# Fitting a minibinder to a YlbF family regulator

The starting design is a 72-residue minibinder with three helices joined by loops. Its target is a YlbF family regulator from Syntrophomonadaceae, possibly a single domain of that protein. How the two sit together is uncertain, as modelling finds no reliable placement for the binder.

Target sequence: MTEINPFDKAHELARSIKQCRAFKHYLAAKQAIDQHPDYKDKILKVRARQMEVNRAHILGEELPAELLSELSQELAALNQYPEIAEFFAAETHFINMFHDIQNIINGALDAELKD

Starting binder: MSAEELFEFLSENLGFVVKGSDLDKFLFRVAFYINYMGFDDGDDDSSLFTPEQIEELKELRDELREKIRRRQ

Co-folded model of the target and the binder:
Amino acid sequence: MTEINPFDKAHELARSIKQCRAFKHYLAAKQAIDQHPDYKDKILKVRARQMEVNRAHILGEELPAELLSELSQELAALNQYPEIAEFFAAETHFINMFHDIQNIINGALDAELKD
Amino acid sequence: MSAEELFEFLSENLGFVVKGSDLDKFLFRVAFYINYMGFDDGDDDSSLFTPEQIEELKELRDELREKIRRRQ
């Protein structure tokens, strides 16, 4: 009879995540940004604008089309820098994968537990 | 293009902003940024958000949690 040890499996999962292409790509892309202080500043500025828009949306406040158009243009301009475009893509891919893994765990338990 | 359509495009293609129909995915992303990318918790590698932005993310996280609790 094999004893079930979820802590061992959690360590194995963490190791698997760290060895996967999505995580390695994300770390490499982030490291490339860290070597360019001007790229980091561009990302920080756009993120400040993005958070302003996100807050207004969540609070149900009106979002002027001009503000959204300006943000879209700024993001499009940043995507012309290959390192920044790669970072945004890698970040999205990794975060989505990590979220999906959490949902697999939560979904398995939800069948036996209530919301 | 309407403001809502532009917002959805930004959410889907840049992964940073989420339309309200997927609030738990957006909450997860916000929580990920707070835990792993703030100055307060990390070294130089985790500094892609300023301390002020991290505080704003924490406020947004709390607002998102409340909105999700109240959704129909």
């Amino acid at each position: 009879m094999t004893e079930i040890n979820p802590f061992d499996k959690a360590h194995e999962l963490a190791r698997s995540i760290k060895q996967c292409r999505a995580f390695k790509h994300y770390l490499a892309a982030k490291q490339a940004i860290d070597q360019h202080p001007d790229y980091k500043d561009k990302i920080l500025k756009v993120r400040a604008r993005q958070m302003e828009v996100n807050r207004a949306h969540i609070l149900g406040e009106e979002l002027p089309a001009e503000l959204l158009s300006e943000l879209s243009q700024e993001l499009a301009a940043l995507n012309q820098y290959p390192e920044i475009a790669e970072f945004f893509a890698a970040e999205t891919h990794f975060i989505n994968m990590f979220h999906d893994i959490q949902n697999i765990i939560n979904g398995a338990l939800d069948a036996e537990l209530k919301d | 293009m309407s403001a809502e359509e532009l917002f959805e495009f930004l959410s889907e293609n840049l992964g940073f902003v989420v339309k309200g129909s997927d609030l738990d995915k957006f909450l997860f992303r916000v929580a990920f940024y707070i835990n792993y990318m703030g100055f307060d918790d990390g070294d130089d590698d985790s500094s892609l958000f300023t301390p002020e932005q991290i505080e704003e993310l924490k406020e947004l996280r709390d607002e998102l949690r409340e909105k999700i609790r109240r959704r129909q």

Every structure and binding outcome here is computed, and none is measured. Each candidate mutates the binder and is compared with the reference, the best design up to that point.

## The central helix and its surroundings

F32L replaces the binder's Phe32, a helix 2 residue with no established contacts. How would you characterise the outcome? Predicted binding is impaired. The candidate has no dependable pose either, so contacts cannot explain the loss. Leucine is still hydrophobic, which suggests that the size or flatness of the ring matters.

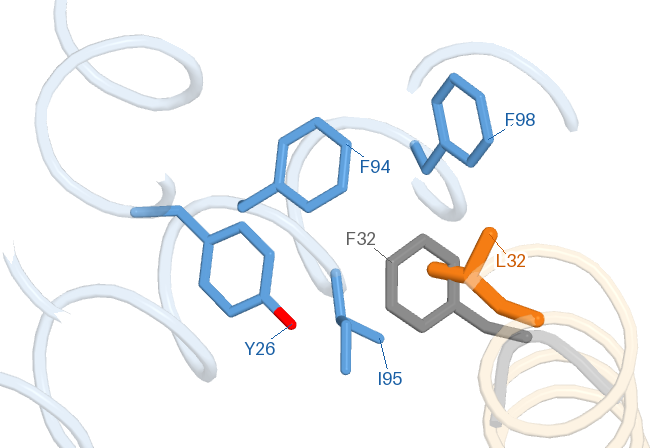
F32L is shown near the target's Tyr26, Phe94, Ile95 and Phe98, with the old side chain gray, the new one orange and target residues blue. The close-ups each come from a single predicted structure, whose polar contacts are dashed; only those that persist from model to model count as bonds in the text.

Y33N changes the next residue of helix 2, Tyr33, whose partners are likewise unknown. Does it hurt or help? It hurts, according to the prediction, and the placement stays uncertain. Asparagine can form hydrogen bonds, but it may lack the reach and packing surface of tyrosine.

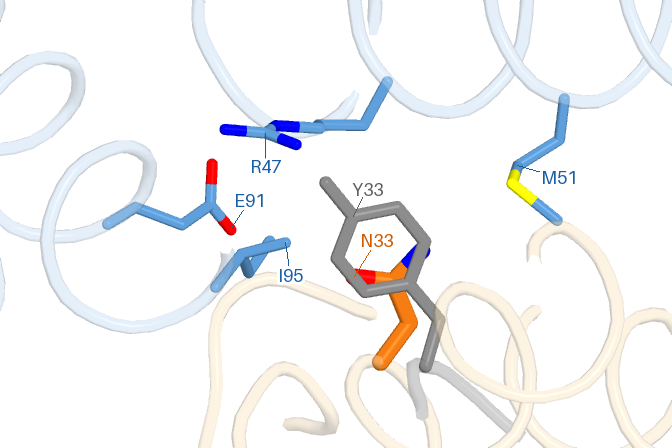
Y33N is shown with the target's Arg47, Met51, Glu91 and Ile95.

K19E reverses the charge of Lys19 in the binder's first loop, where no contact can be assigned. What's the verdict? Neutral: computed binding is about the same. The pose is still unresolved, and nothing suggests a preference for either charge.

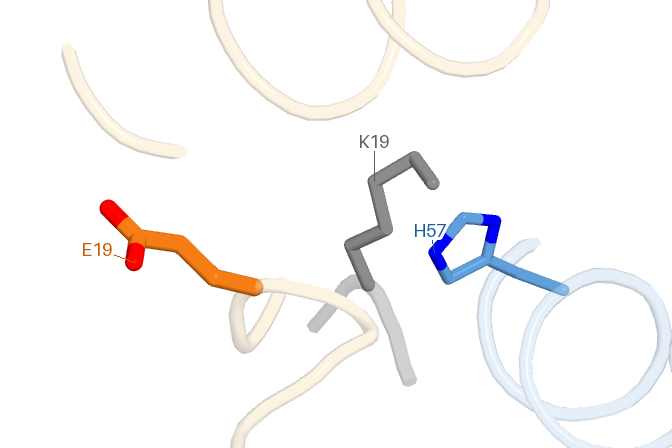
K19E is shown beside the target's His57.

L23F/L48A enlarges Leu23 in helix 2 and trims Leu48 in the second loop, neither of which has a known partner. What becomes of binding? It is predicted to be impaired. With no trustworthy pose and both changes made together, the loss cannot be traced to either.

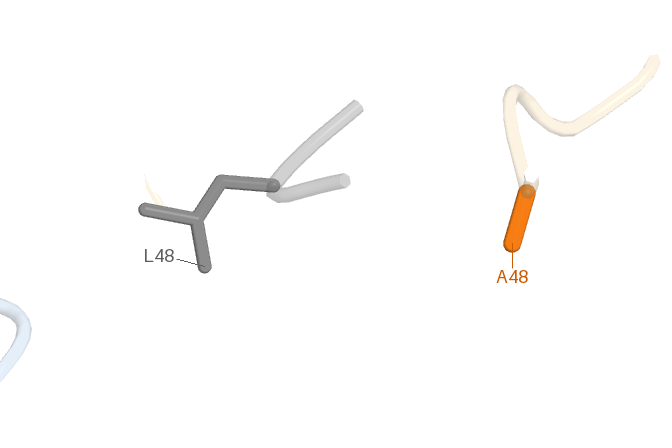
L48A is shown with the old binder laid onto the new pose and no target residue close enough to draw.

Y33K/L60S puts a positive charge in place of Tyr33 and a small polar group in place of Leu60 in helix 3. Neither original residue has defined contacts. Does the pair help or hurt? It is expected to hurt, and the binder remains unplaced. Both mutations give up bulky packing groups, so either could be responsible.

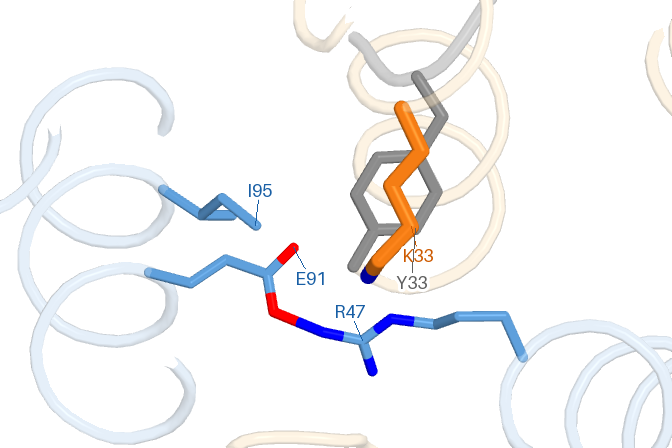
Y33K is shown with the target's Arg47, Glu91 and Ile95.

Y33F/Y36L removes the hydroxyl of Tyr33 and turns Tyr36, also in helix 2, into leucine. Their contacts in the reference are undetermined. What's the verdict here? Unfavourable, with weaker predicted binding and no settled pose. Tyr33 may need both its ring and its hydroxyl, although only Y33N tests that position alone.

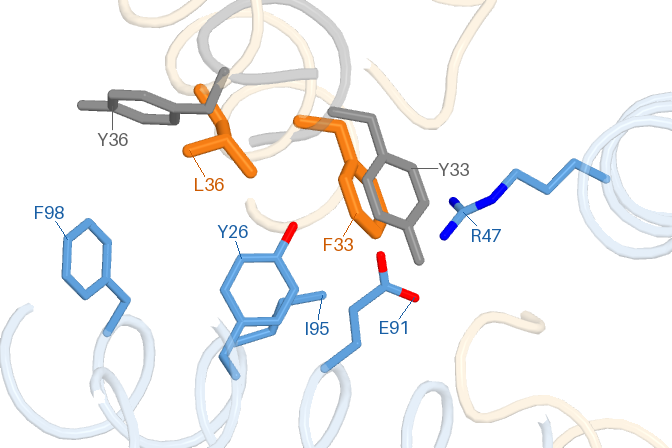
Y33F/Y36L is shown among the target's Tyr26, Arg47, Glu91, Ile95 and Phe98.

## Positions across the three helices

D45A/E59M removes acidic groups from Asp45 in the second loop and Glu59 in helix 3, both without identified partners. How would you describe the result? Modelled binding is impaired. The position of the binder is still in doubt, leaving no contacts to account for the decline.

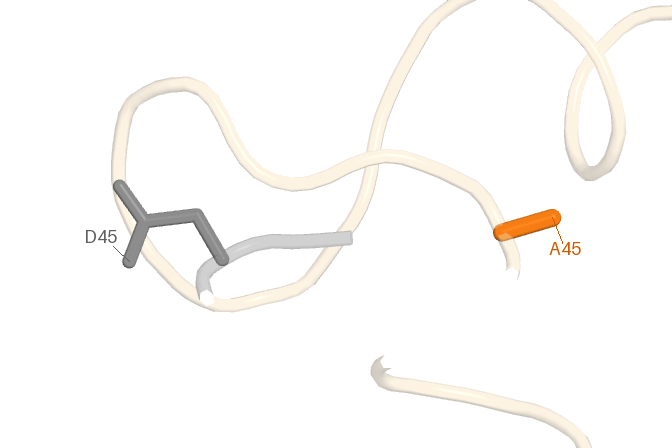
D45A is shown with the old binder laid onto the new pose, where no target residue is near enough to include.

S47D/E63R makes Ser47 in the second loop acidic and Glu63 in helix 3 basic. Neither has a reliable contact beforehand. Does this hurt or help? Neither, by the prediction, and the pose remains ambiguous. The mutations may each matter little, or their effects may cancel.

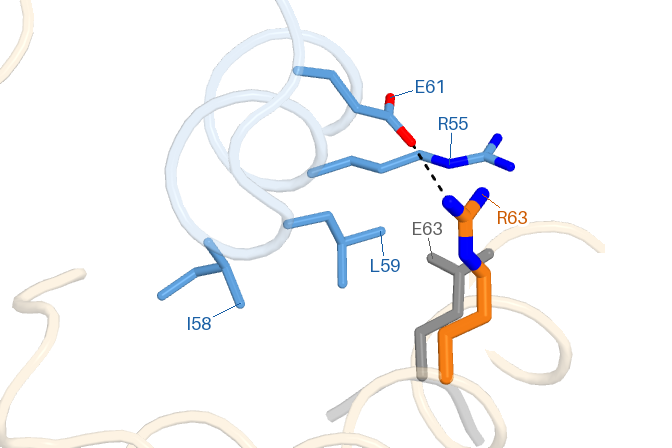
E63R is shown with the target's Arg55, Ile58, Leu59 and Glu61.

F28Y adds a hydroxyl to Phe28, a helix 2 residue with no firm placement against the target. What's your verdict? The prediction is unfavourable, with weaker binding. A hydroxyl can be costly if buried without a partner, but no dependable pose emerges to test that idea.

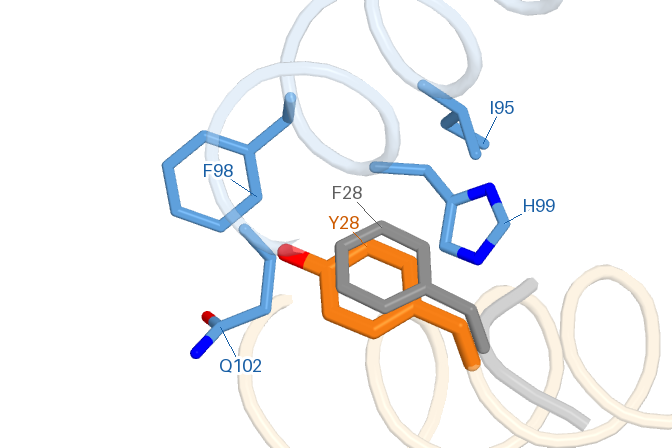
F28Y is shown near the target's Ile95, Phe98, His99 and Gln102.

L6I swaps Leu6 in helix 1, whose contacts are unresolved, for its isomer. What is the outcome? Predicted binding is essentially unchanged, and the placement is no clearer. Keeping the same size and hydrophobicity may be enough here. The starting design is still the reference.

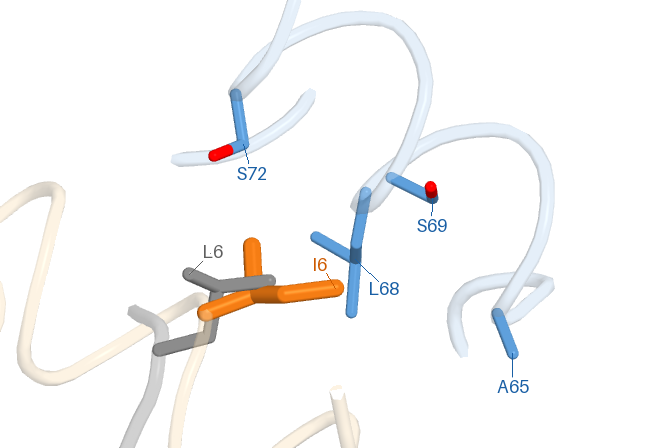
L6I is shown with the target's Ala65, Leu68, Ser69 and Ser72.

M37Y replaces the flexible Met37 of helix 2, which has no known partner, with an aromatic side chain. Does it hurt or help? It helps greatly in the prediction, and the binder now takes a defined pose. Tyr37 hydrogen-bonds to the target's Tyr26 and Glu91 and packs against Lys30 and Glu91. A rigid ring with a polar tip probably suits this spot because it can lie along the carbon chains of charged residues while also forming hydrogen bonds. This candidate becomes the reference.

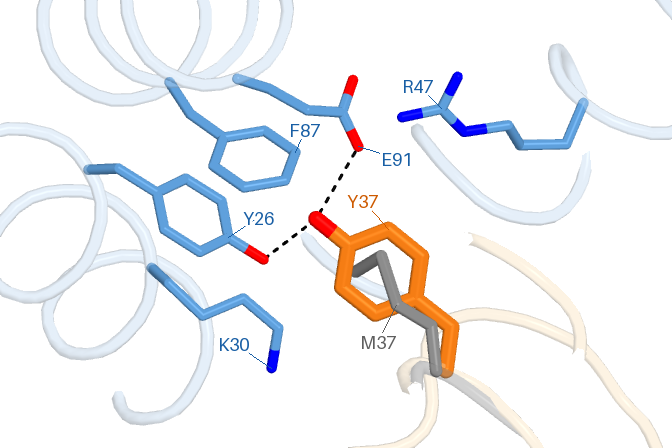
M37Y is shown with the target's Tyr26, Lys30, Arg47, Phe87 and Glu91.

## The first loop and neighbouring helices

V17I lengthens Val17 in the first loop, which only grazes the target's Asn54. What's the verdict? Favourable: predicted binding improves. Ile17 rests against the target's Asn54 and His57, and its backbone hydrogen-bonds to Asn54. Nearby, the binder's Asn13 and Leu14 gain backbone hydrogen bonds to Ala89 and Gln50, respectively, and its Phe16 meets Arg49.

The binder's Phe7 leaves Val53 and His57, and its Leu48 leaves Lys40, so the gain seems to involve a reseating of the loop as well as the extra carbon. V17I joins M37Y in the reference.

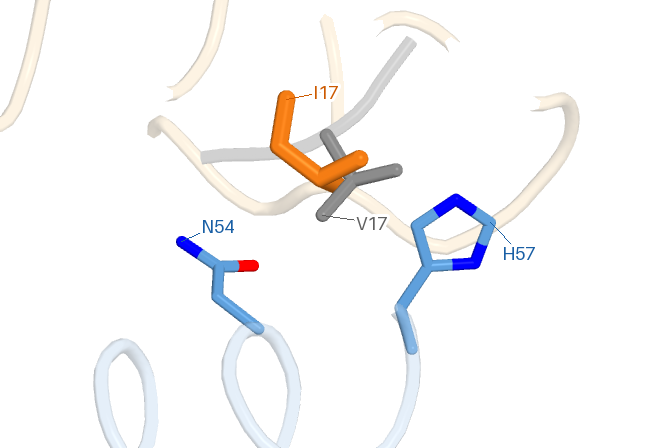
V17I is shown against the target's Asn54 and His57.

L64V shortens Leu64 in helix 3, which lies against the target's Ile58. How would you characterise the effect? Computed binding is impaired. Val64 still touches Ile58, so that contact alone does not explain it. Elsewhere, the binder's Phe7 regains its partners and Phe16 gains a backbone hydrogen bond to Asn54, but Phe9 leaves the target's Leu75 and the backbone bonds of Asn13 and Leu14 disappear. The smaller side chain may fill its space less well and let the binder shift.

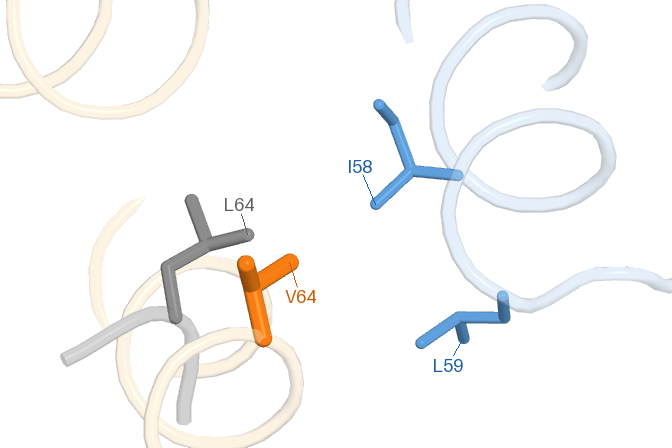
L64V is shown beside the target's Ile58 and Leu59.

L14D/K25R changes Leu14 in the first loop, which packs on the target's Phe88 and bonds through its backbone to Gln50. It also changes Lys25 in helix 2, which rests on the target's His99. Do these hurt or help? They are predicted to help by a large margin.

Asp14 hydrogen-bonds to Gln50 and touches Leu75. Arg25 keeps the His99 contact, packs against and hydrogen-bonds to Asn96, and forms a salt bridge with Asp100. The binder's Ala3 and Leu6 also settle against the target's Ala65, with Leu6 reaching Ser69, while Phe9, Asn13 and Gly15 lose contacts. Arginine's broad, charged tip plausibly suits the polar patch around Asp100, but neither mutation is tested alone. Both enter the reference.

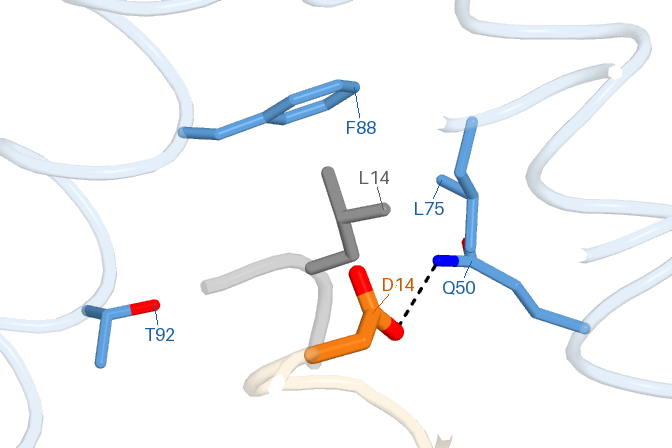
L14D is shown with the target's Gln50, Leu75, Phe88 and Thr92.

L10E puts an acid in place of Leu10 in helix 1, which nestles against the target's Leu68, Leu71 and Ser72. What's the verdict on this one? Unfavourable, with weaker binding expected. Glu10 hydrogen-bonds to Ser72 and touches Leu75 but gives up Leu68 and Leu71. The binder's Asp14 gains contact with Phe88, while Ala3 and Leu6 come away from Ala65 and Ser69. A hydrogen bond probably cannot repay the cost of placing a charge on this leucine-rich surface.

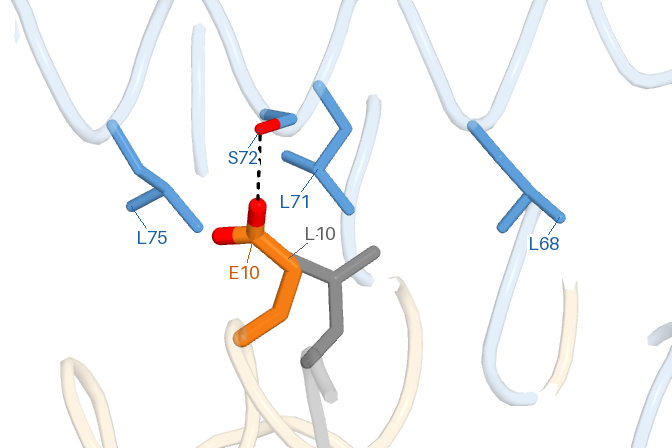
L10E is shown with the target's Leu68, Leu71, Ser72 and Leu75.

## Helices 2 and 3 and the loop between them

F26Y/R29Y changes two residues of helix 2. Phe26 packs on the target's Asn54, while Arg29 forms a salt bridge with Glu91, hydrogen-bonds to Thr92 and lies against Thr92 and Ile95. How does binding fare? It is severely impaired in the prediction.

The binder's new Tyr26 hydrogen-bonds to Asn54 and adds contact with Ile58. Tyr29 keeps Ile95 and bonds to Asn96, but loses Glu91 and Thr92. The binder's Leu48 also loses its backbone bond to Arg47, and Leu60 moves from Asn54 to Arg55. The broken salt bridge is a likely cause, though F26Y may contribute.

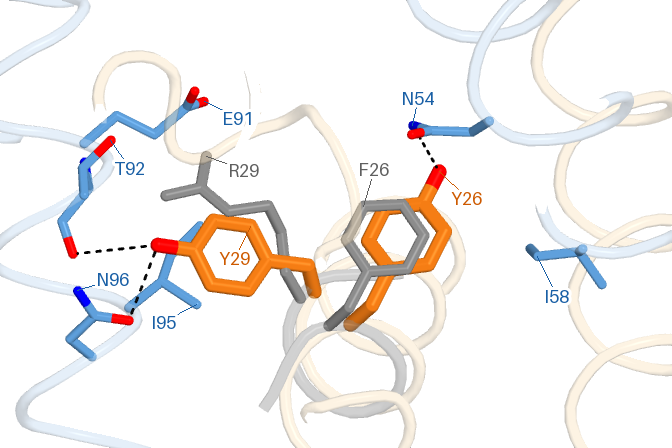
F26Y/R29Y is shown among the target's Asn54, Ile58, Glu91, Thr92, Ile95 and Asn96.

D45S/L64I alters Asp45 in the second loop, whose backbone bonds to the target's Lys40, and Leu64, which still sits on the target's Ile58. Does the pair hurt or help? Neither: modelled binding is about the same. Both contacts survive, although the binder's Val18 and Lys67 lose touch with Ile58. Serine can supply the same backbone bond, and isoleucine, unlike valine, preserves leucine's bulk, which may explain the tolerance. The reference stays as it is.

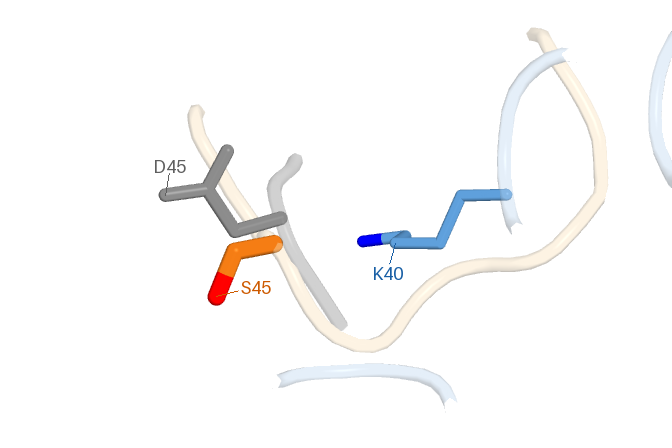
D45S is shown beside the target's Lys40.

## The interface as a whole

The best design carries L14D/V17I/K25R/M37Y. It is predicted to bind far better than the starting design, and its modelled interface is well defined.

Final binder: MSAEELFEFLSENDGFIVKGSDLDRFLFRVAFYINYYGFDDGDDDSSLFTPEQIEELKELRDELREKIRRRQ

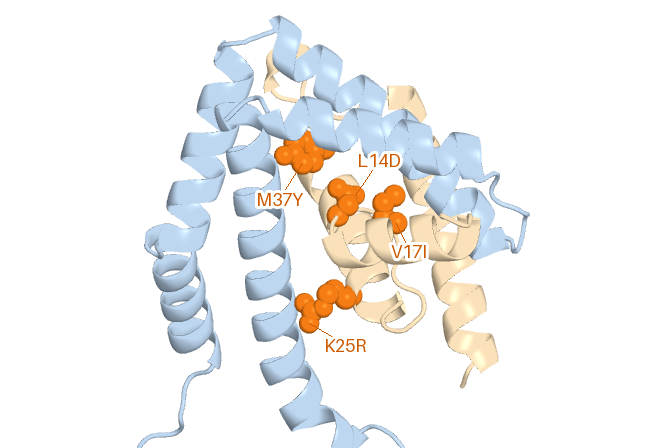
The final complex is shown with the target pale blue, the binder pale orange and the side chains that differ from the start as orange spheres.

Along helix 2, the predictions favour aromatic residues alongside arginines. The binder's Phe28 and Phe32 together cover the target's Phe94, Ile95 and Phe98. Its Tyr33 hydrogen-bonds to Arg47 and Glu91, which may explain why replacements there fare poorly, and its Tyr37 engages the target's Tyr26 and Lys30. Arg25 and Arg29 pair with the target's Asp100 and Glu91, respectively.

The rest of the binder is largely held by hydrophobic packing. Leu6, Phe7 and Leu10 gather around the target's Leu68, while Leu60 and Leu64 meet Ile58. In the first loop, the favoured design has isoleucine at position 17, now against the target's Gln50 and Val53, and a hydrogen-bonding aspartate at position 14. Both loops also bind through their backbones, to target residues including Asn54 and Lys40.

The predictions argue against shrinking binder positions 32, 33 or 64, adding a hydroxyl at 28, placing an acid at 10, or putting tyrosines at both 26 and 29. They favour keeping the hydrophobic patches covered and adding polar groups where the target offers a partner, without giving up existing packing or salt bridges.